Substitutions in a minibinder against a response regulator

The target was a response regulator, possibly a single domain of the full protein. Its binding site combined a helical face with a neighbouring loop, offering a hydrophobic patch bordered by charged and polar groups. The binder was a helical protein of 85 residues.

Target sequence: MMKILIVEDNPVNLELFQDLIELEGYEVVSAFTGHEAIEKAKREMPDIILMDIQLPEMDGWETTKILKKTPETRAIPIIALTAHAMEGDREKALDLGCDSYISKPINTRTFISDIKKVLSSSPAFDED

Starting binder: SEREKFERLRAAADAEGGAYELAMEVDVLARRFVRVIGDPEDADAVALREAVEEMYRALESGERPSEELEERAERIVDRVLARLQ

In silico complex, binder last:
């Protein structure tokens, strides 16, 4: 069973993302802050992380950087959730090691397929 | 419960006045409904999906869904919530 870590501080958004993901039969782990995200990524070893870039205290770019420099978690694919759809944000996401990004507001019709694309590209999921 | 969760999502969408939030919550309900009843061709399931497509079409063209479309979607939502009891 695929396990997805969702990092989102807005509880309404978190519930929406969780509902969509759980309807696909995936397991969800959630984090409200970047610190919690780092802790749970190490403990839960999710198959993918959905990272809201705009988090309180420690922003999602900083959190992503830490996850990608930490040996235990650097291999976990990260999708950035951002309100900024400009090309510079794509380059920043790629430079920090994100595997993809999704602009907000999300499109619920494509949200899951966007996640599956990243999962299917990972070496860990080639045989699925 | 599913009804309580849906009502909370609807209330949050109404409080923010966002047409995207309504379309998103209707789509989540449509997907949940199909999972529960096991029939993606159910008339209410089809009607919800069609309403979602119309809402996104308007939003993607920079417009708000018409009042008629929103009222129709709400009537279907009410039927579906009753069936999910």

On the target, the helical face included V12, E15, L16, D19, L20 and L23, and the loop ran from P105 to R109. All structures and outcomes here were computed from predicted interfaces, and none was measured. Each mutant was built on the incumbent, the best design up to that point, and compared with it.

1. M24F and D27L altered the binder's second helix, where M24 lay against target L16 and T108, and D27 hydrogen-bonded to T108. The mutant scored far below the incumbent and could not be placed reliably on the target. A rigid ring may have fitted poorly, and leucine could not supply the hydrogen bond, but the effects were not separable.

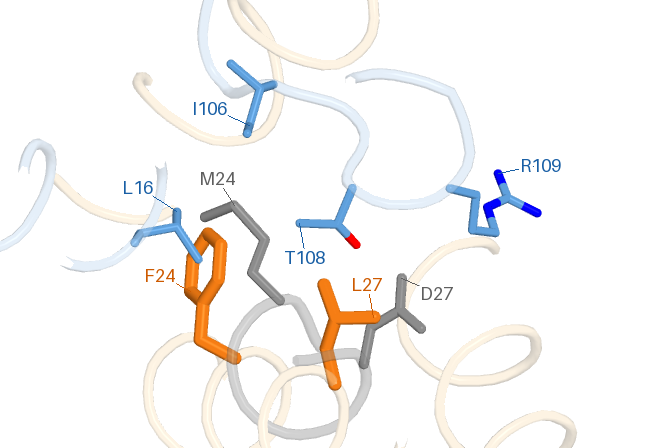
M24F and D27L overlaid on the earlier pose near target L16, I106, T108 and R109, with old side chains gray, new ones orange and target residues blue. Each close-up shows one of several predicted models, with close polar atoms joined by dashes; some don't hold up in repeat predictions, and the text doesn't count them.

2. K5F and R31Y put aromatic rings in place of positive charges. In the first helix, K5 touched target E15 and formed a salt bridge with D19; in the second, R31 hydrogen-bonded to the target's T108 backbone. Predicted binding weakened sharply, and the docking was uncertain. Either ring may have been a poor match for these polar partners.

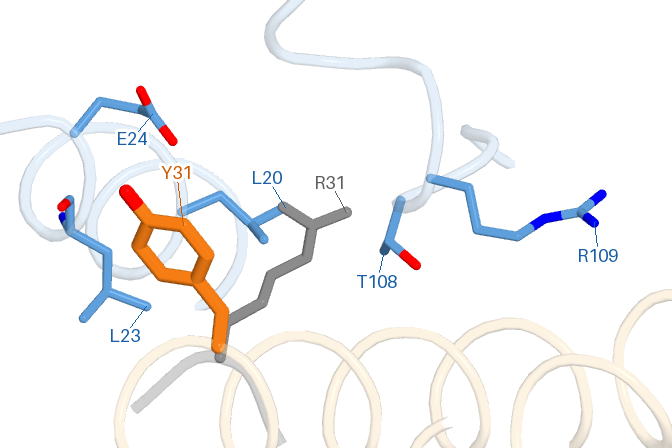
R31Y overlaid on the earlier pose near target L20, L23, E24, T108 and R109.

3. K5E reversed the charge facing target E15 and D19, while L9K replaced a first-helix leucine that grazed target V12 and D19. This pair scored far below the incumbent, with no dependable binding geometry. Repulsion between glutamate and the acidic patch was a plausible cause, as was a charge beside the target's nonpolar V12.

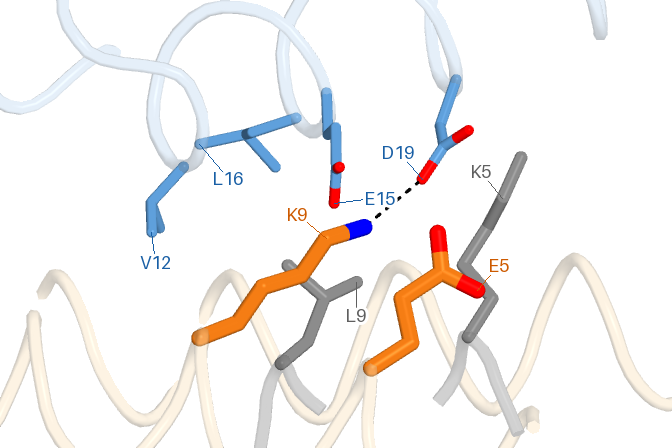
K5E and L9K with target V12, E15, L16 and D19.

4. V52R and E53Q fell in the third helix. V52 had no stable contact with the target, whereas E53 formed a salt bridge with target R109. The substitutions were predicted to weaken binding greatly, leaving the binder's position unresolved. Removing an acid and adding a base probably made this surface less welcoming to R109.

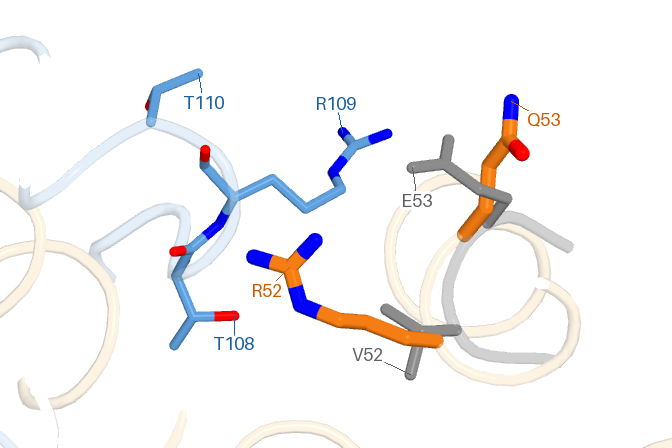
V52R and E53Q overlaid on the earlier pose near target T108, R109 and T110.

5. R32L replaced a second-helix arginine that paired with target D19 and leaned on L23, and E53S replaced a partner of target R109. The mutant scored below the incumbent. No trustworthy complex emerged, so the loss of charge pairing at both ends of the site was only a possible explanation.

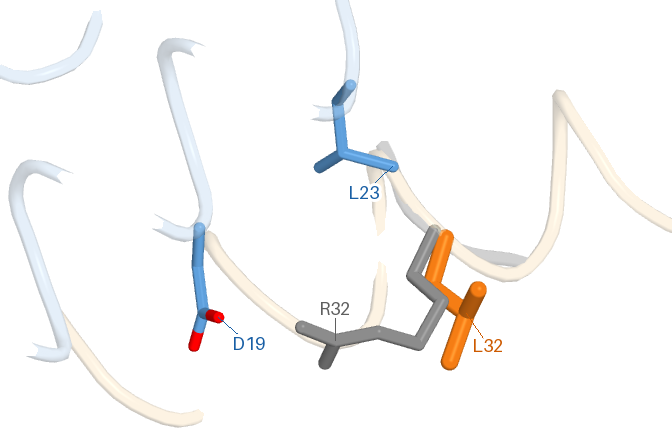
R32L overlaid on the earlier pose near target D19 and L23.

6. L9A shortened the side chain that brushed target V12 and D19, and R31P replaced the hydrogen-bond donor to the target's T108 backbone. A large drop in predicted binding followed, without a settled pose. Proline lacks the backbone NH that a helix needs, so it may have distorted the second helix, although L9A could have contributed.

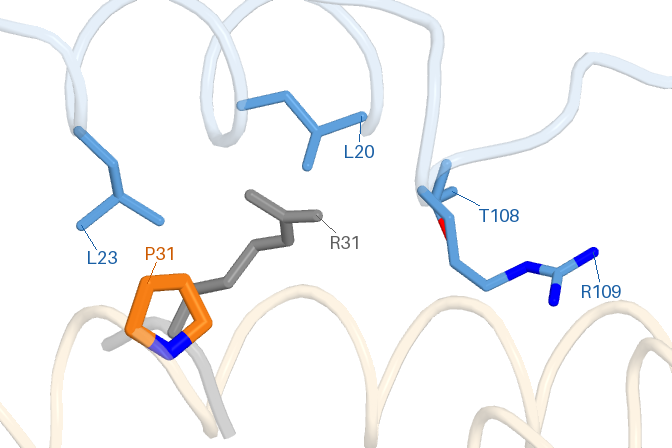
R31P overlaid on the earlier pose near target L20, L23, T108 and R109.

7. E53F and E60M exchanged the third-helix glutamates, each salt-bridged to target R109, for hydrophobic residues. The result scored far below the incumbent, and the model found no convincing arrangement for it. Neither replacement could balance the arginine's charge, which probably mattered.

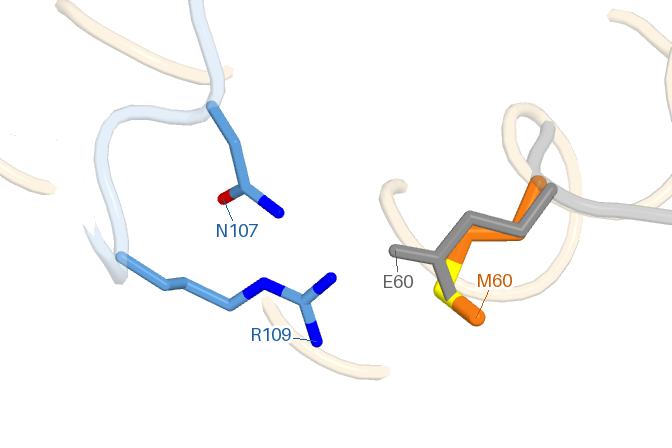
E60M overlaid on the earlier pose near target N107 and R109.

8. Y20H and E21M changed the early part of the second helix. Y20 rested on target P105, and E21 had no consistent partner. Together they were predicted to strengthen binding, and the mutant became the incumbent. H20 kept the P105 contact and added a hydrogen bond to the target's I106 backbone, while M21 lightly touched target V12 and N13. The smaller ring seemed to offer both packing and a well-placed polar atom, though neither substitution was tested alone.

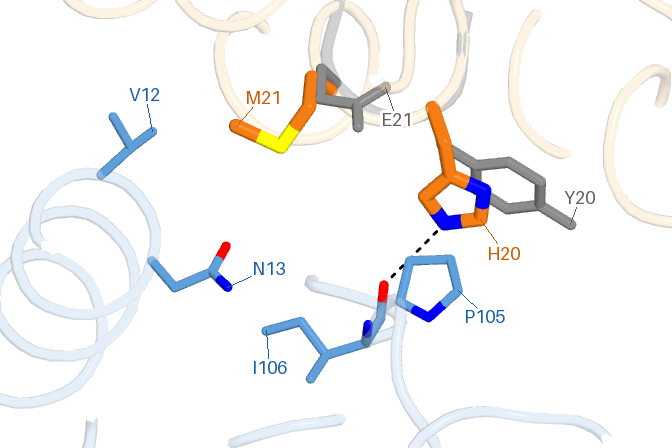
Y20H and E21M with target V12, N13, P105 and I106.

9. E53R reversed a charge paired with target R109. Y56F removed the hydroxyl from a third-helix tyrosine that lay against target N107 and R109 and hydrogen-bonded to T108, including its backbone. The mutant fell far below the incumbent and had no reliable placement. Charge repulsion and lost hydrogen bonding may both have loosened the hold on the loop.

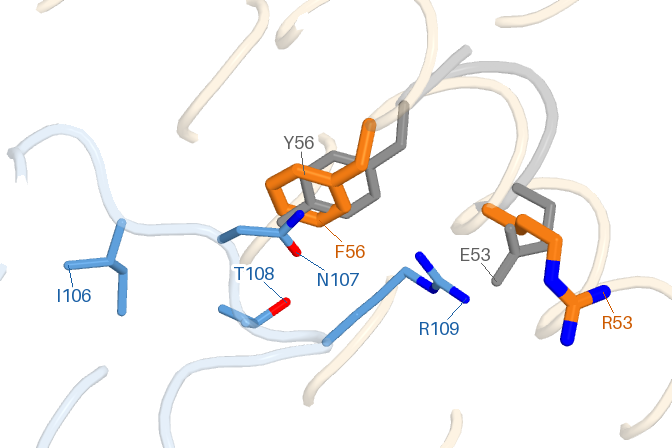
E53R and Y56F with target I106, N107, T108 and R109.

10. E53L and Y56H replaced the same glutamate beside target R109 and the tyrosine bonded to target T108. Binding was predicted to weaken. H56 preserved the T108 hydrogen bonding and L53 lay against R109, but the binder's E60 lost its R109 salt bridge and H20 lost its bond to target I106. Binder M24 reached target F17, and binder R31 paired with target E24. These gains apparently did not make up for leaving R109 without acidic partners.

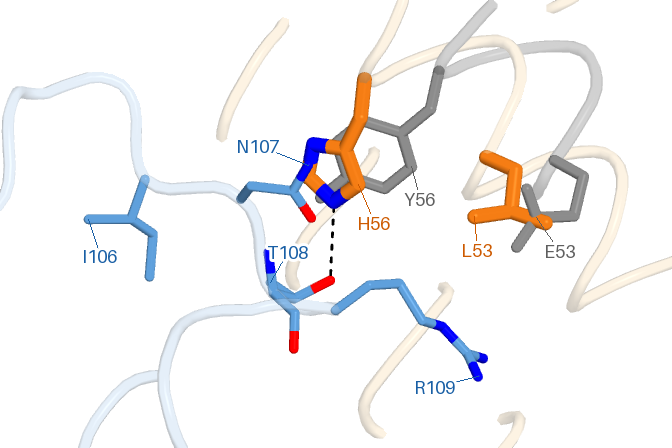
E53L and Y56H with target I106, N107, T108 and R109.

11. M21L replaced the methionine skimming target V12 and N13, and R31V replaced the arginine bonded to the target's T108 backbone. The mutant scored far below the incumbent. L21 met target V12, V31 met L23, and binder D27 paired with R109. However, binder K5 and R32 lost salt bridges to target E15 and D19 respectively, and H20 lost its I106 bond. Such scattered changes suggested a shift of the whole binder.

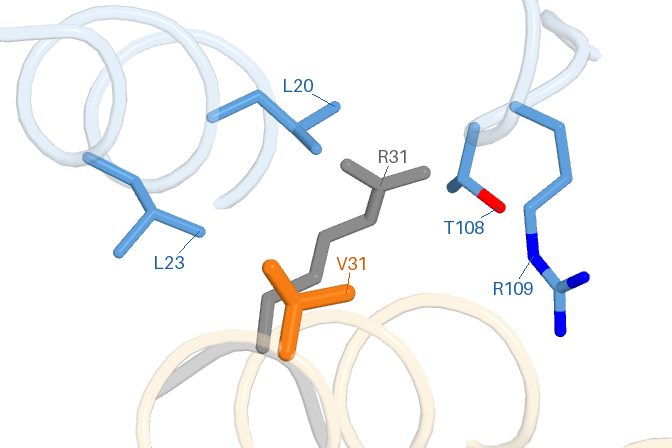
R31V with target L20, L23, T108 and R109.

12. M24W enlarged a residue now nestled against target L16, I106 and T108, and R31A cut back the side chain reaching the T108 backbone. The pair was predicted to weaken binding severely, and its orientation remained uncertain. As with phenylalanine, a bulky ring may not have fitted where flexible methionine did, but both mutants carried a second substitution.

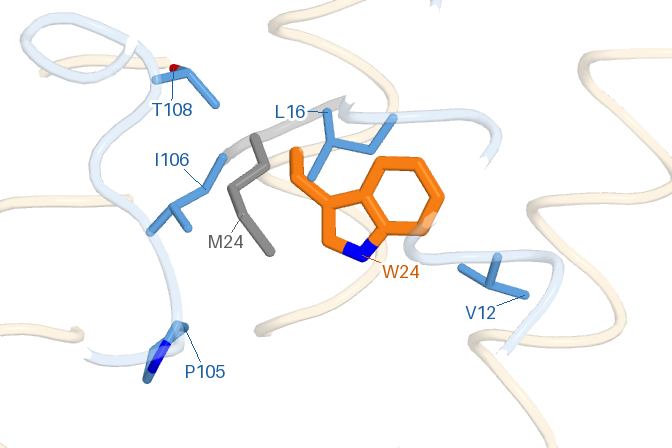
M24W with target V12, L16, P105, I106 and T108.

13. V28R and R35Y lay along the second helix. In the incumbent, V28 touched target D19 and L20, and R35 hydrogen-bonded to the target's L23 backbone. The mutant scored about level with the incumbent and was not kept. R28 stretched across target L16, D19 and L20 and formed a salt bridge with D19, while Y35 rested on L23. Binder R32 lost its own D19 bridge, so one arginine may simply have taken over from another.

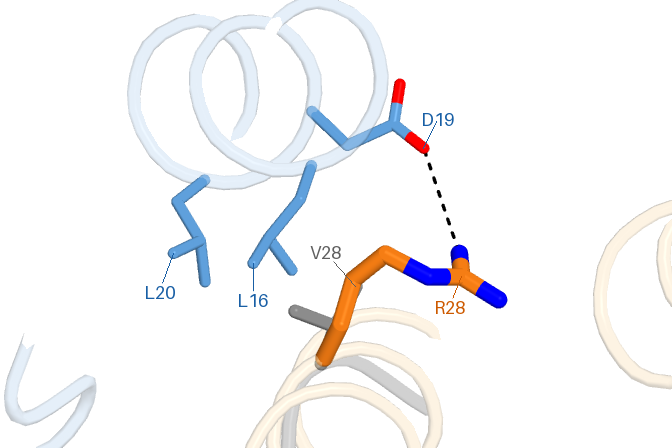
V28R with target L16, D19 and L20.

14. R32K shortened the basic side chain paired with target D19, and Y56A removed the ring that engaged target N107, T108 and R109. Predicted binding was much weaker. K32 touched target L23 instead of D19, A56 made no lasting contact, and binder H20 lost its I106 bond. Binder L9 and M24 gained contacts with target L16 and F17 respectively, but these probably could not replace the tyrosine's hold on the loop.

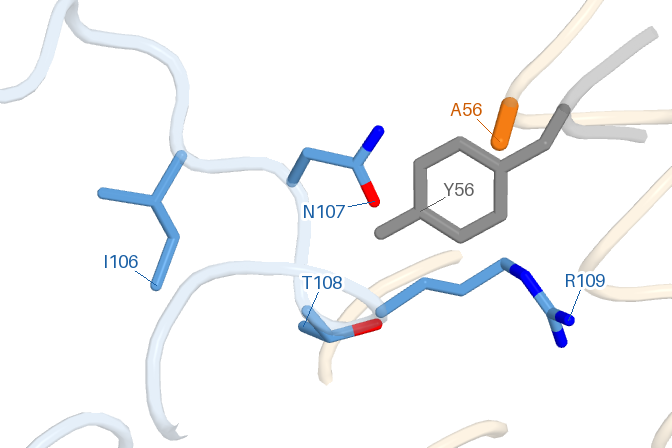
Y56A with target I106, N107, T108 and R109.

15. E53R and E60Q replaced both glutamates paired with target R109. This mutant scored far below the incumbent. R53 sat close to the like-charged R109, Q60 only grazed target N107, and the bond from binder H20 to target I106 disappeared. Binder V52 now touched R109, yet turning attraction into repulsion likely dominated.

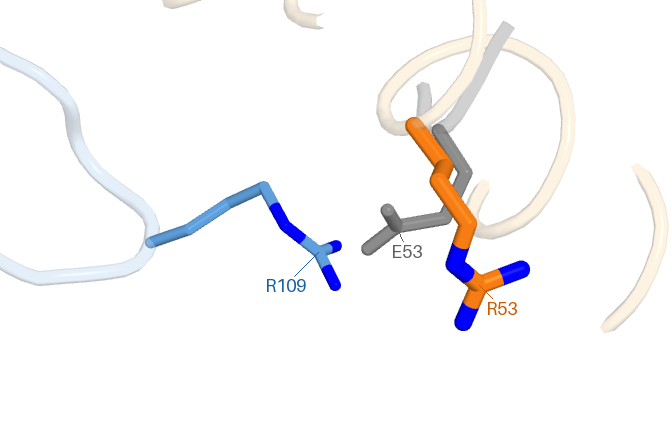
E53R with target R109.

16. K5R replaced a lysine that now bridged both target E15 and D19, and Y56F removed the hydroxyl bonded to target T108. The substitutions were predicted to weaken binding greatly. R5 retained the salt bridges and binder R32 gained contact with target L23, but F56 touched only R109. The missing hydroxyl was therefore the likelier cause, consistent with the milder decline of the mutant in which histidine kept the T108 bonding.

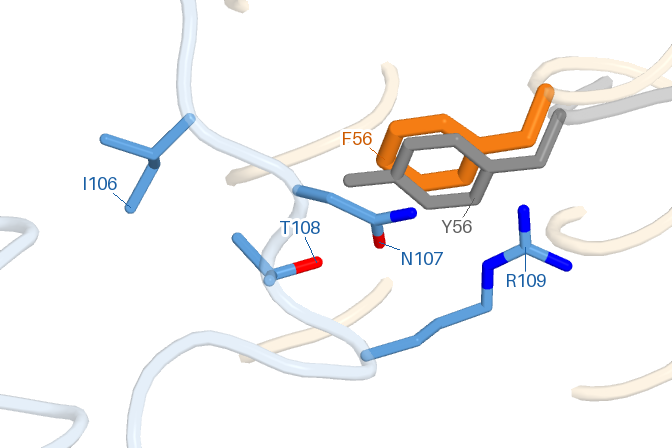
Y56F with target I106, N107, T108 and R109.

17. K5H changed the lysine paired with target E15 and D19, and E25L changed a second-helix glutamate at the fringe of target L16. The mutant scored above the incumbent and replaced it. H5 hydrogen-bonded to D19, L25 settled against L16, and binder E16 gained a hydrogen bond to target N10. Leucine probably suited the hydrophobic patch better than glutamate, although the credit could not be divided. Salt bridges from position 5 appeared dispensable in this combination.

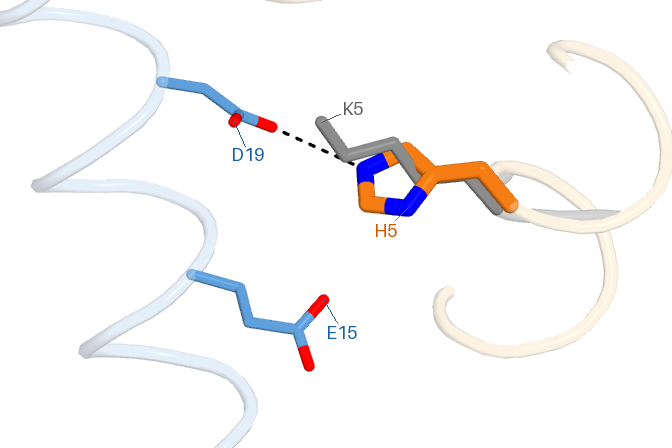
K5H with target E15 and D19.

18. V26A in the second helix and E74D in the fourth shortened residues with no persistent target contact. They were predicted to strengthen binding and were carried forward. Neither new residue engaged the target. Elsewhere, binder H5, L9 and H20 gained packing against target D19, L16 and I106 respectively, while R31 lost its bond to the T108 backbone. A small adjustment of the helices was possible, but the contacts did not explain the gain directly.

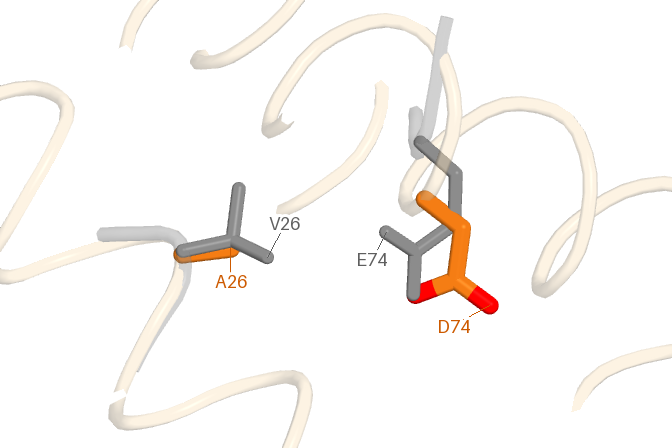
V26A and E74D, with no target residue near enough to be drawn.

The best design overall was mutant 18, carrying K5H, Y20H, E21M, E25L, V26A and E74D. It scored far above the starting binder, and its interface was predicted with confidence.

Final binder: SEREHFERLRAAADAEGGAHMLAMLADVLARRFVRVIGDPEDADAVALREAVEEMYRALESGERPSEELEERADRIVDRVLARLQ

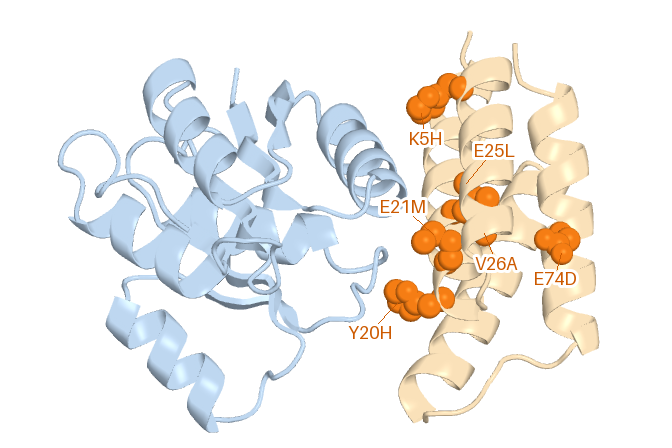
The final complex, with the target pale blue, the binder pale orange and side chains that differ from the start shown as orange spheres.

The predictions favored a polar hold on the target's loop. Binder position 56 appeared to need a ring that could hydrogen-bond to target T108, with tyrosine faring best. Acids at binder 53 and 60 complemented target R109, D27 supplied further bonding to T108, and histidine at 20 combined packing against target P105 with a bond to the I106 backbone.

Over the target's V12, L16 and L20, the favored surface was aliphatic, formed by binder L9, M21, M24, L25 and V28. At the acidic edge, binder R8 paired with target E15 and H5 hydrogen-bonded to D19, while R35 engaged target L23. Every mutant that replaced binder R31 scored far lower, yet its T108 bond was absent from the best design, so the predictions favored keeping that arginine without establishing why.

The predictions disfavored removing the acids around target R109 or adding positive charge there, losing hydrogen bonding at binder 56, placing large rings at 24, putting an acid at 5 and introducing proline into the second helix. Because every substitution was tested with a partner, these preferences remained inferences, best supported where several mutants agreed.